The surface this nanobody covered on its target, the single-stranded DNA-binding protein from Microbulbifer, consisted of one face of a helix, the strands and loops beside it, and the C-terminal end of the chain. Every structure and binding outcome here was computed, and none was measured in an experiment.

Target sequence: MAHRRSRNKVFLMGRVTVDFESIVSRNTAIAFNVATTEIWTDRQSGSTQEKTETHRCIAYGNRAEYLIKYGCKGSLIDLEGKLQHRMRTDQHGKDHITAEIVIRDVQIIDDWKSESGYMNSTC

Starting nanobody: QVQLQESGGGLVQPGGSLRLSCAASGSSISRLVLGWYRQDPGKGRELVALIGRGGQVLYAGSVKGRFTISRDNAKNTVYLEMSSLKPEDTAVYYCNAELVKRGRPEADFWGQGTQVTVSS

Here is the predicted structure of the unmutated complex.
């Protein structure tokens, strides 16, 4: 008998676009967004095209501590996570389904161009 | 070299409030990662609250909504305002400061701790 038949992995590298938000949870937790940008050349027009998507992320425990300590809005991060959907109810009682990425591994990427004396312009 | 000295601990009844202070000397706290940790009997130190260099805060789930971390750079002091205290909050509370360079820890500094006891 096979032990499992599913895989749920997300890999992103992108910029943190909002301040980290400490959220109510049984565990230590933060929420934030990561922007990813795709760039290509349109074959018909020859012009450069760009699309940015924003991804909701949740980090728990040591990963939340790591991000609060060493990251901030504007940080470039490399992450692995799990895609999940959360039901939430808005202020009018309407239910919404929100996609989230729960962080399983994360690393802040050092911007070596930021050696101008303030270490990192975003932090 | 940063030296940290906690104060404000003591005995308080359940539901009560305390304000912990952590005075820093030797260097400015304005660019440090600052935090409060506590040590429960039989456990290692656990995180209570952090404030990052950019001012974003993180709380342990058990204290969210009851505790507030803040800093006053002019006084070189970190605070923990504790309200709605429970017996489970009884612990030695430690102030921590961490120097971060290029997104990496360089050094961290600890205070001696202050006892908080919540008992009826």

Numbering runs sequentially along each chain, with no antibody scheme. In the starting model, binder E98 formed a salt bridge with target K69 and a hydrogen bond with target Y70. Binder V33 and L50 lay against that lysine, and V100 and P105 against the tyrosine. In CDR2, Q56 and L58 together covered target F20, T28, E65 and I68. Each mutant was built on the best design so far, called the parent sequence, and compared with it.

The first mutant carried R31N, and predicted binding was essentially unaffected. In CDR1, the arginine had hydrogen-bonded to the backbone of target C123, whereas the shorter asparagine found no lasting partner. The pose shifted, bringing hydrogen bonds from binder R53 to the backbones of target K69 and C123, and from the binder V57 backbone to target S22. These may have offset the loss. The mutation was not kept.

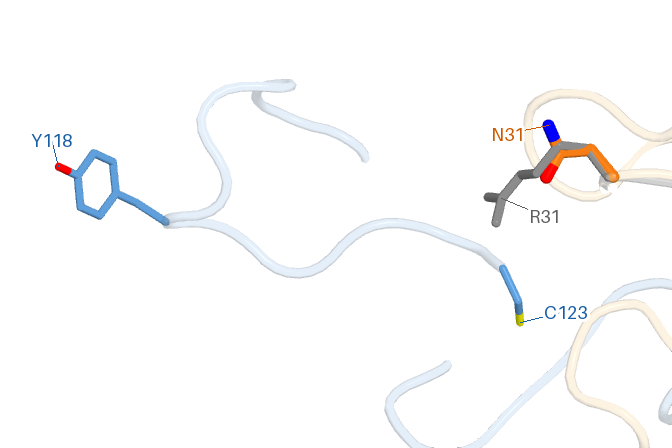
R31N near target Y118 and C123, with the old side chain in gray, the new one in orange and target residues in blue. In every panel, a dashed line is a polar contact in that particular model; a bond that most other predictions lack is treated as absent in the text.

For R31S+K101R, predicted affinity stayed close to that of the parent sequence, which was retained. Serine also gave up the bond to target C123, and position 101 in CDR3 had no stable contact as either lysine or arginine. The R31 hydrogen bond therefore looked dispensable.

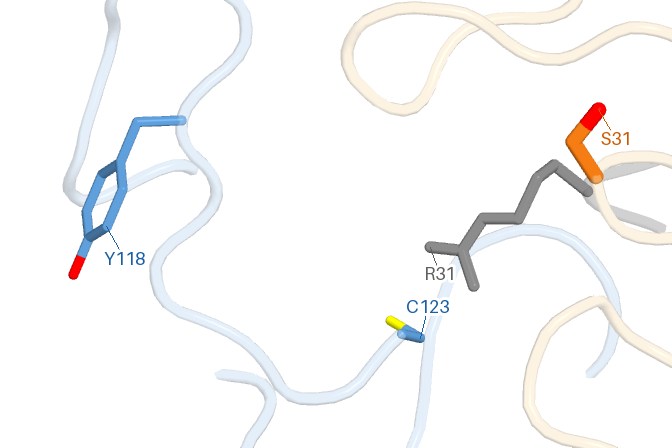
R31S, shown with target Y118 and C123.

Against the parent sequence, P105V was predicted to make a far poorer binder and was discarded. The CDR3 proline had rested on target Y70, and the valine mutant could not be placed reliably. Valine is also hydrophobic, so the important loss may have been the proline ring and its restraint on the loop backbone.

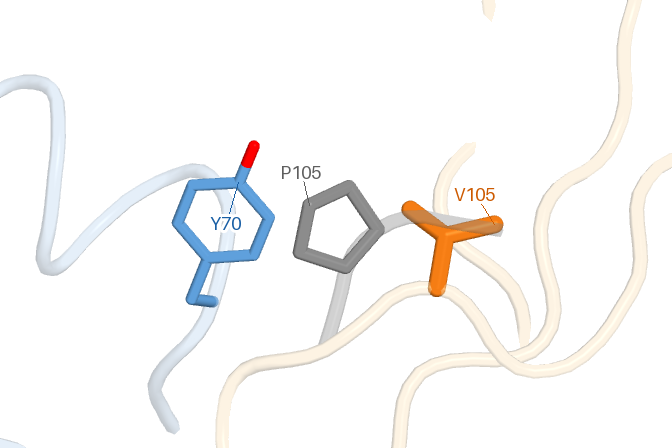
P105V beside target Y70.

Next came G103H, which enhanced predicted binding. Glycine had only grazed target Y70, while histidine reached I108 on a target strand. Binder R104 also gained a salt bridge with target D110, and binder L58 exchanged its contact with target I68 for one with A29. Adding a ring where there had been no side chain plausibly let CDR3 cover more hydrophobic surface. This mutant became the parent sequence.

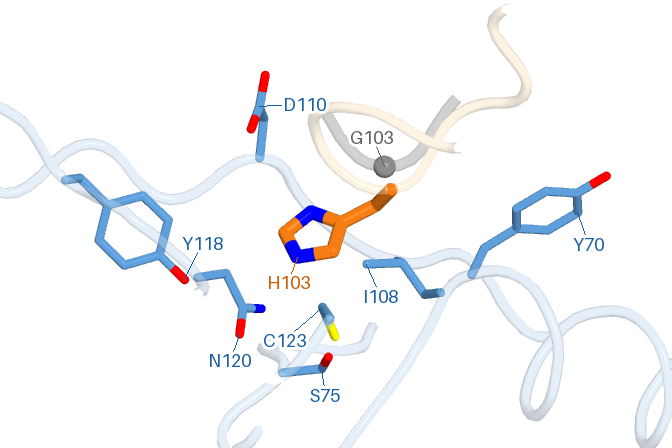
G103H among target residues including Y70, I108 and D110.

With Q56D+R102N, computed affinity improved over the new parent sequence. Binder Q56 had leaned on target F20; aspartate kept that contact, hydrogen-bonded to the F20 backbone and touched target D19, despite their like charges. Position 102 only brushed target D110 before and after. Elsewhere, binder L58 regained target I68 and binder K64 met target I23, while binder Y37 lost a hydrogen bond to target K69. The new backbone bond is a tempting explanation, but neither mutation was tested alone. Both were carried forward.

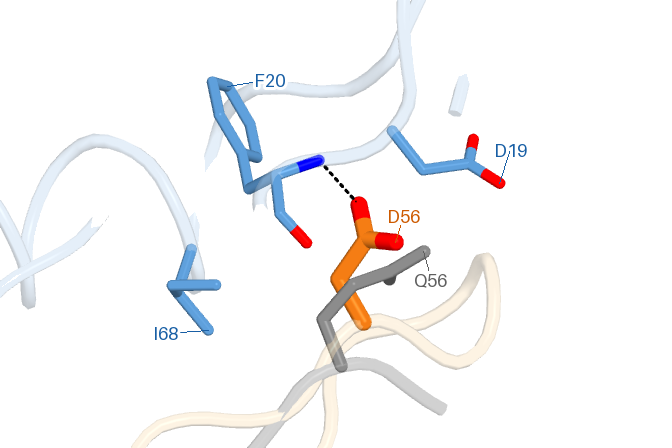
Q56D with target D19, F20 and I68.

G52S was predicted to leave binding about where it was. This CDR2 glycine had made only marginal contact with target I68. Serine settled against the isoleucine, but the added contact brought no evident benefit, and glycine stayed.

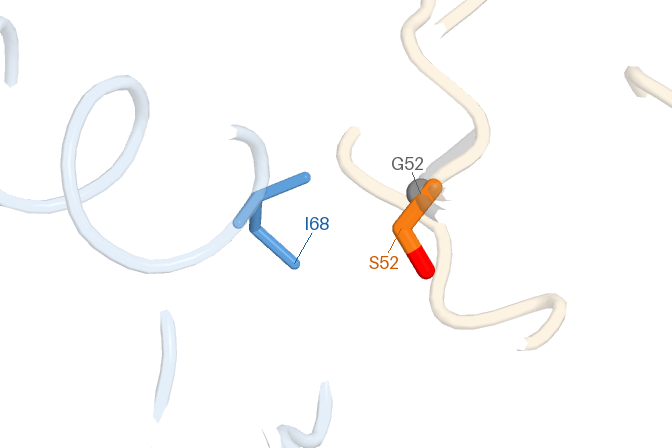
G52S next to target I68.

When L58R+V100I was examined, modelled binding was greatly diminished, and no dependable pose emerged. Binder L58 had nestled among target T28, A29, A64, E65 and I68, and binder V100 against target Y70. A long, charged arginine probably suited that largely nonpolar patch badly, although a bulkier residue at 100 could also have contributed. The pair was dropped.

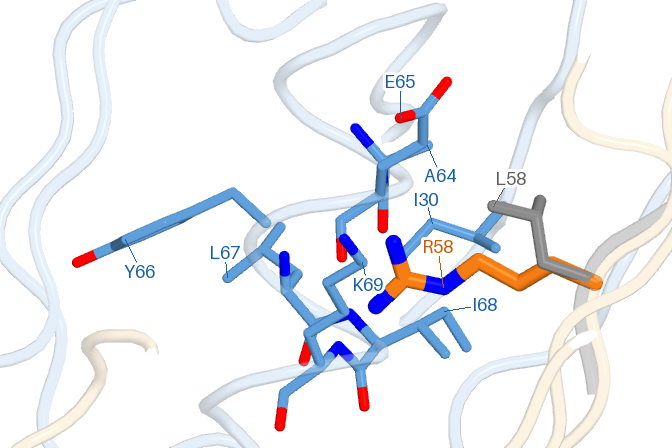
L58R laid onto the earlier design's pose, with target residues including I30, A64, E65 and I68.

The expected affinity of G52S+E106D showed no real departure from the parent sequence. Serine again lay against target I68, and neither acidic residue at binder position 106 engaged the target consistently, so shortening it presumably mattered little. Neither mutation was adopted.

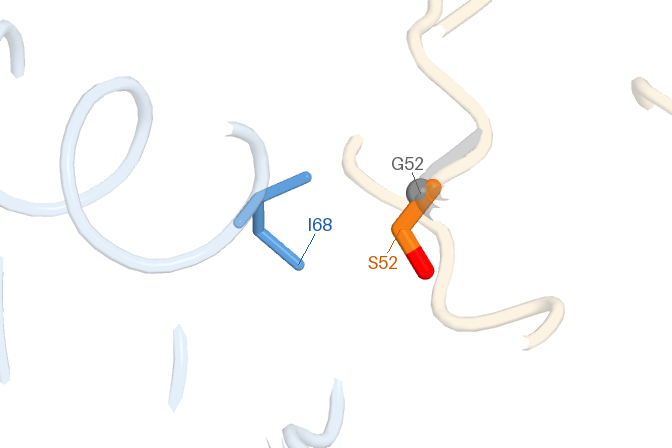
G52S and target I68 in the double mutant.

L50R+N102R was predicted to give a much weaker binder and was rejected. Binder L50 had sat on the target helix across E65, I68 and K69, and the mutant had no convincing placement. N102R merely restored a residue that earlier designs had tolerated, so suspicion fell on L50R, which would put bulk and positive charge beside target K69. No single mutant confirmed this.

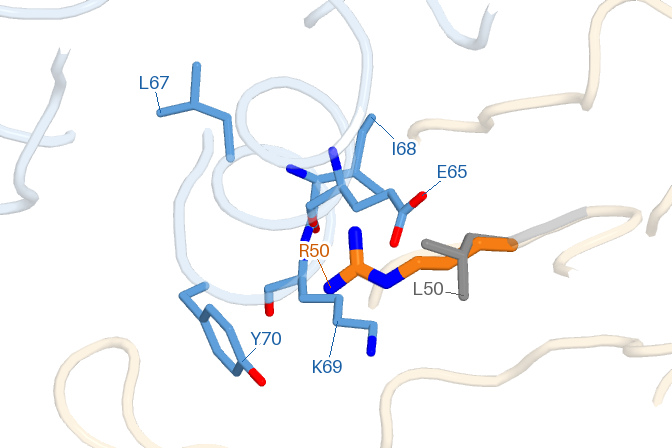
L50R laid onto the earlier design's pose, with target residues including E65, I68 and K69.

The R53G mutation sharply reduced predicted binding and was not kept. The CDR2 arginine had rested against target C123. With glycine, the nanobody moved: its backbone at 53 hydrogen-bonded to target T89 and D95, and binder E98 no longer lay against target Y70. The arginine may have helped hold the orientation, or glycine may have loosened the loop.

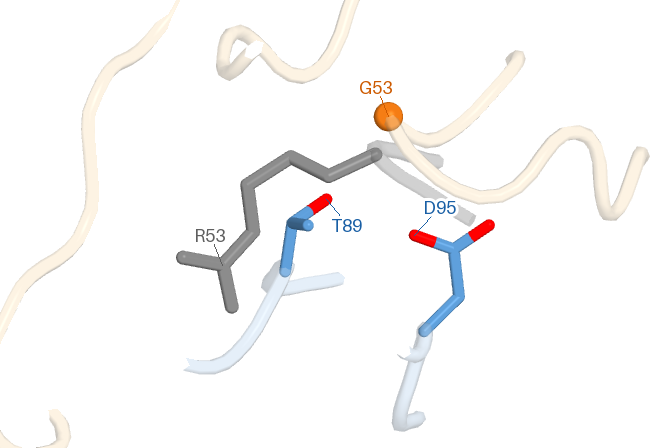
R53G with target T89 and D95, the old binder laid onto the new pose.

For G54P, computed affinity was about level with the parent sequence, which stayed in place. Proline reached target C123, where glycine had made no regular contact. Meanwhile binder H103 traded its hydrogen bond to the target Y70 backbone for packing against that residue, so gains and losses may have cancelled.

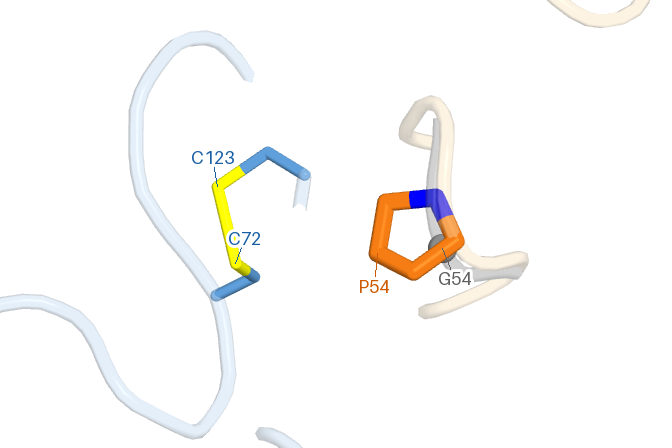
G54P near target C72 and C123.

Compared with the parent sequence, G52Y was expected to bind far more poorly and was set aside. Glycine had just skimmed target I68, and with tyrosine no trustworthy pose was found. A gap that accepted serine was probably too tight for an aromatic ring.

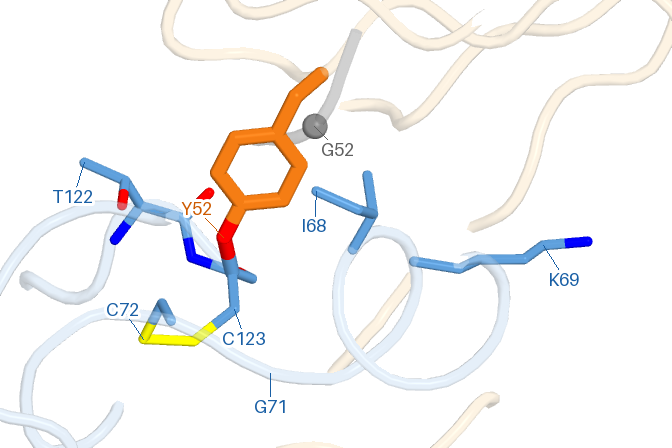
G52Y amid target residues including I68, K69, C72 and C123.

The next mutant, R31G+Y59S, lowered predicted binding and was not taken forward. Position 31 lost its bond to target C123. Binder Y59 had hydrogen-bonded through its backbone to target S22, whereas serine only brushed target S22 and T28. New hydrogen bonds from binder Y37, R53 and K64 did not make up the difference. Earlier tolerance at 31 pointed toward Y59S, but glycine could also have made CDR1 more flexible, so the cause remained unresolved.

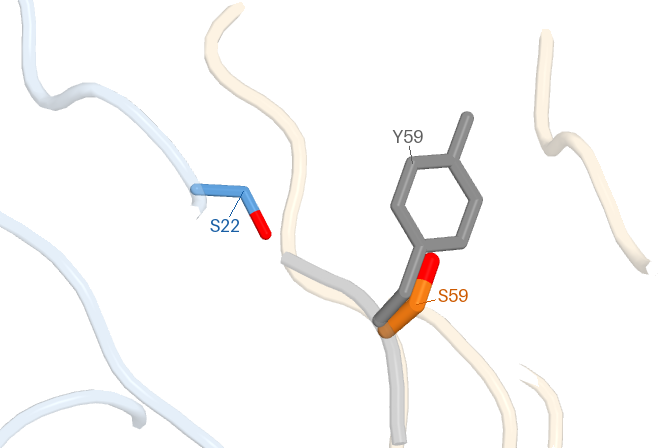
Y59S beside target S22.

With L34I, modelled affinity hardly moved, and leucine was retained. Neither isomer at this CDR1 position held a contact with the target, consistent with a conservative swap outside the interface.

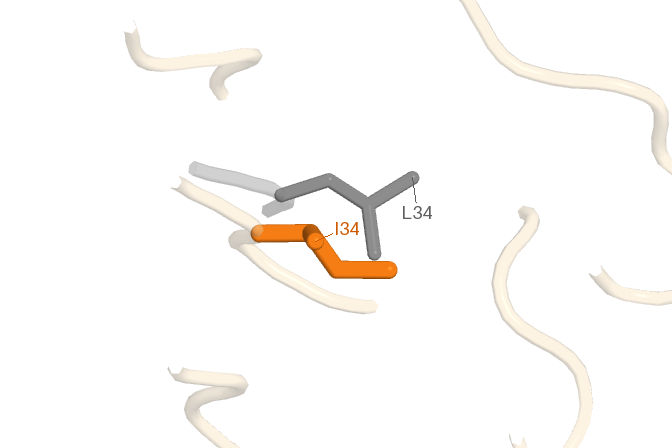
L34I, with no target residue near enough to draw.

K101R on its own was predicted to leave the nanobody about as good a binder as before. As in the earlier double mutant, the positive charge was preserved and neither side chain found a steady partner on the target. Lysine stayed.

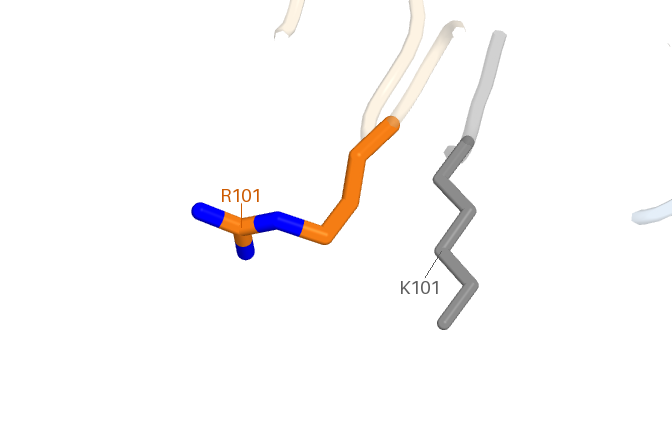
K101R, with no target residue within drawing range.

When Y59R was tried, computed binding was largely unaffected, and the parent sequence stood. Arginine preserved the backbone hydrogen bond to target S22. The binder G61 backbone gained a bond to target T28, while binder K64 left target I23 and V24. An aromatic ring was apparently unnecessary here, which fits a contact made through the main chain.

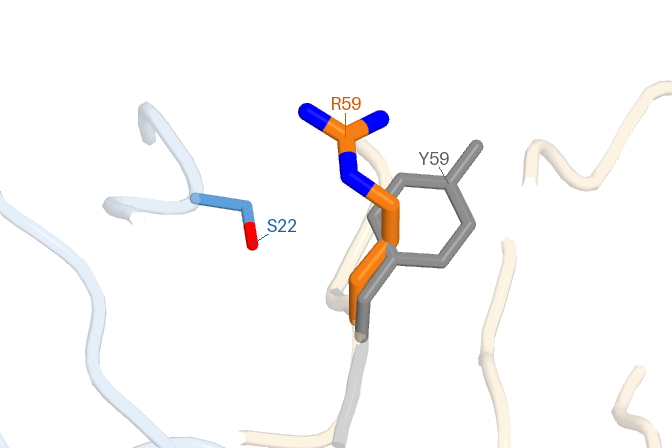
Y59R alongside target S22.

For G52A, predicted affinity declined from the parent sequence, so glycine was kept. The methyl group pressed against target I68, which glycine had scarcely reached. Crowding alone could not explain this, since the slightly larger serine had been tolerated, and binder Y37 even regained its bond to target K69. The contacts left the difference unexplained.

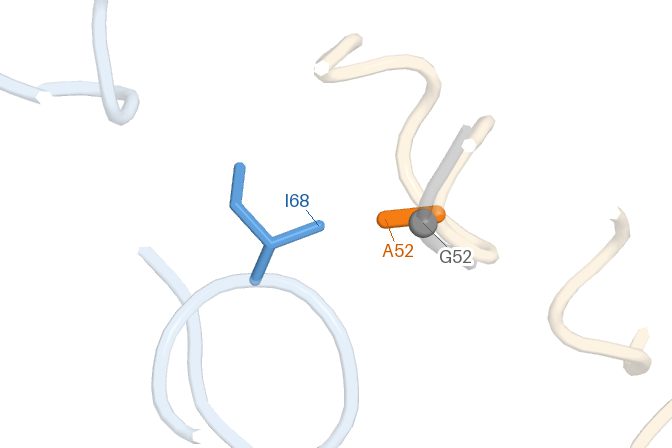
G52A next to target I68.

Against the parent sequence, L50I was predicted to make little difference and was not adopted. Isoleucine covered target E65, I68 and K69 just as leucine had, suggesting that this spot accepted either branching pattern in a medium-sized hydrophobic side chain.

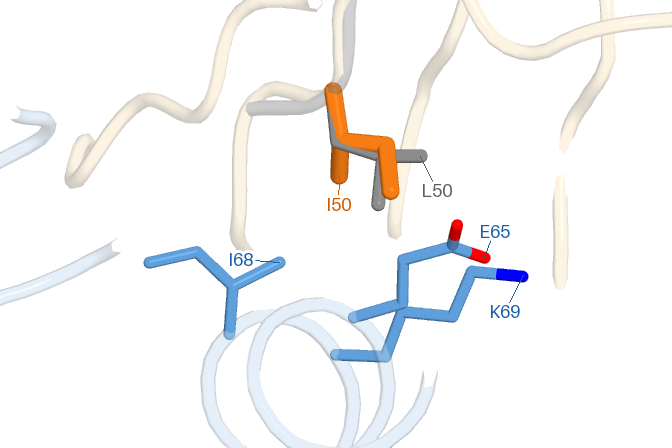
L50I with target E65, I68 and K69.

The best design overall was thus the starting nanobody with Q56D+R102N+G103H. It was predicted to bind far better than the start, with moderate confidence in the modelled interface.

Final sequence: QVQLQESGGGLVQPGGSLRLSCAASGSSISRLVLGWYRQDPGKGRELVALIGRGGDVLYAGSVKGRFTISRDNAKNTVYLEMSSLKPEDTAVYYCNAELVKNHRPEADFWGQGTQVTVSS

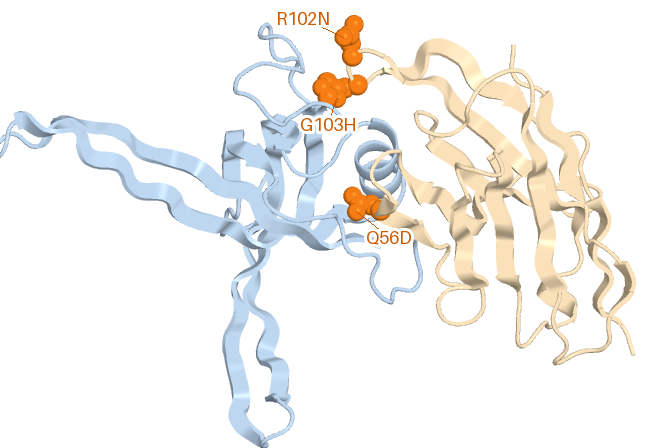
The whole final complex, with the target in pale blue, the binder in pale orange and the side chains changed by Q56D+R102N+G103H as orange spheres.

Taken together, the predictions favored a binder that covered the target helix with hydrophobic side chains and placed polar contacts around them. On the binder, that meant leucine or isoleucine at 50 and leucine at 58 over target E65 and I68, V33 against target K69, and V100 and P105 against target Y70. The acidic binder E98, never varied, linked that lysine and tyrosine. At the edges, the favored design had H103 reaching target I108, R104 pairing with target D110, and the backbone at 59 bonding to target S22. It also had D56 at the target F20 backbone, though that gain was seen only together with binder N102.

The predictions also favored keeping binder P105 and R53, and glycine or serine at 52. They went against alanine and especially tyrosine at 52, the double mutants that put arginine at 50 or 58, and R31G+Y59S. Conservative swaps at binder 34, 101 and 106, which had no steady hold on the target, offered no predicted gain.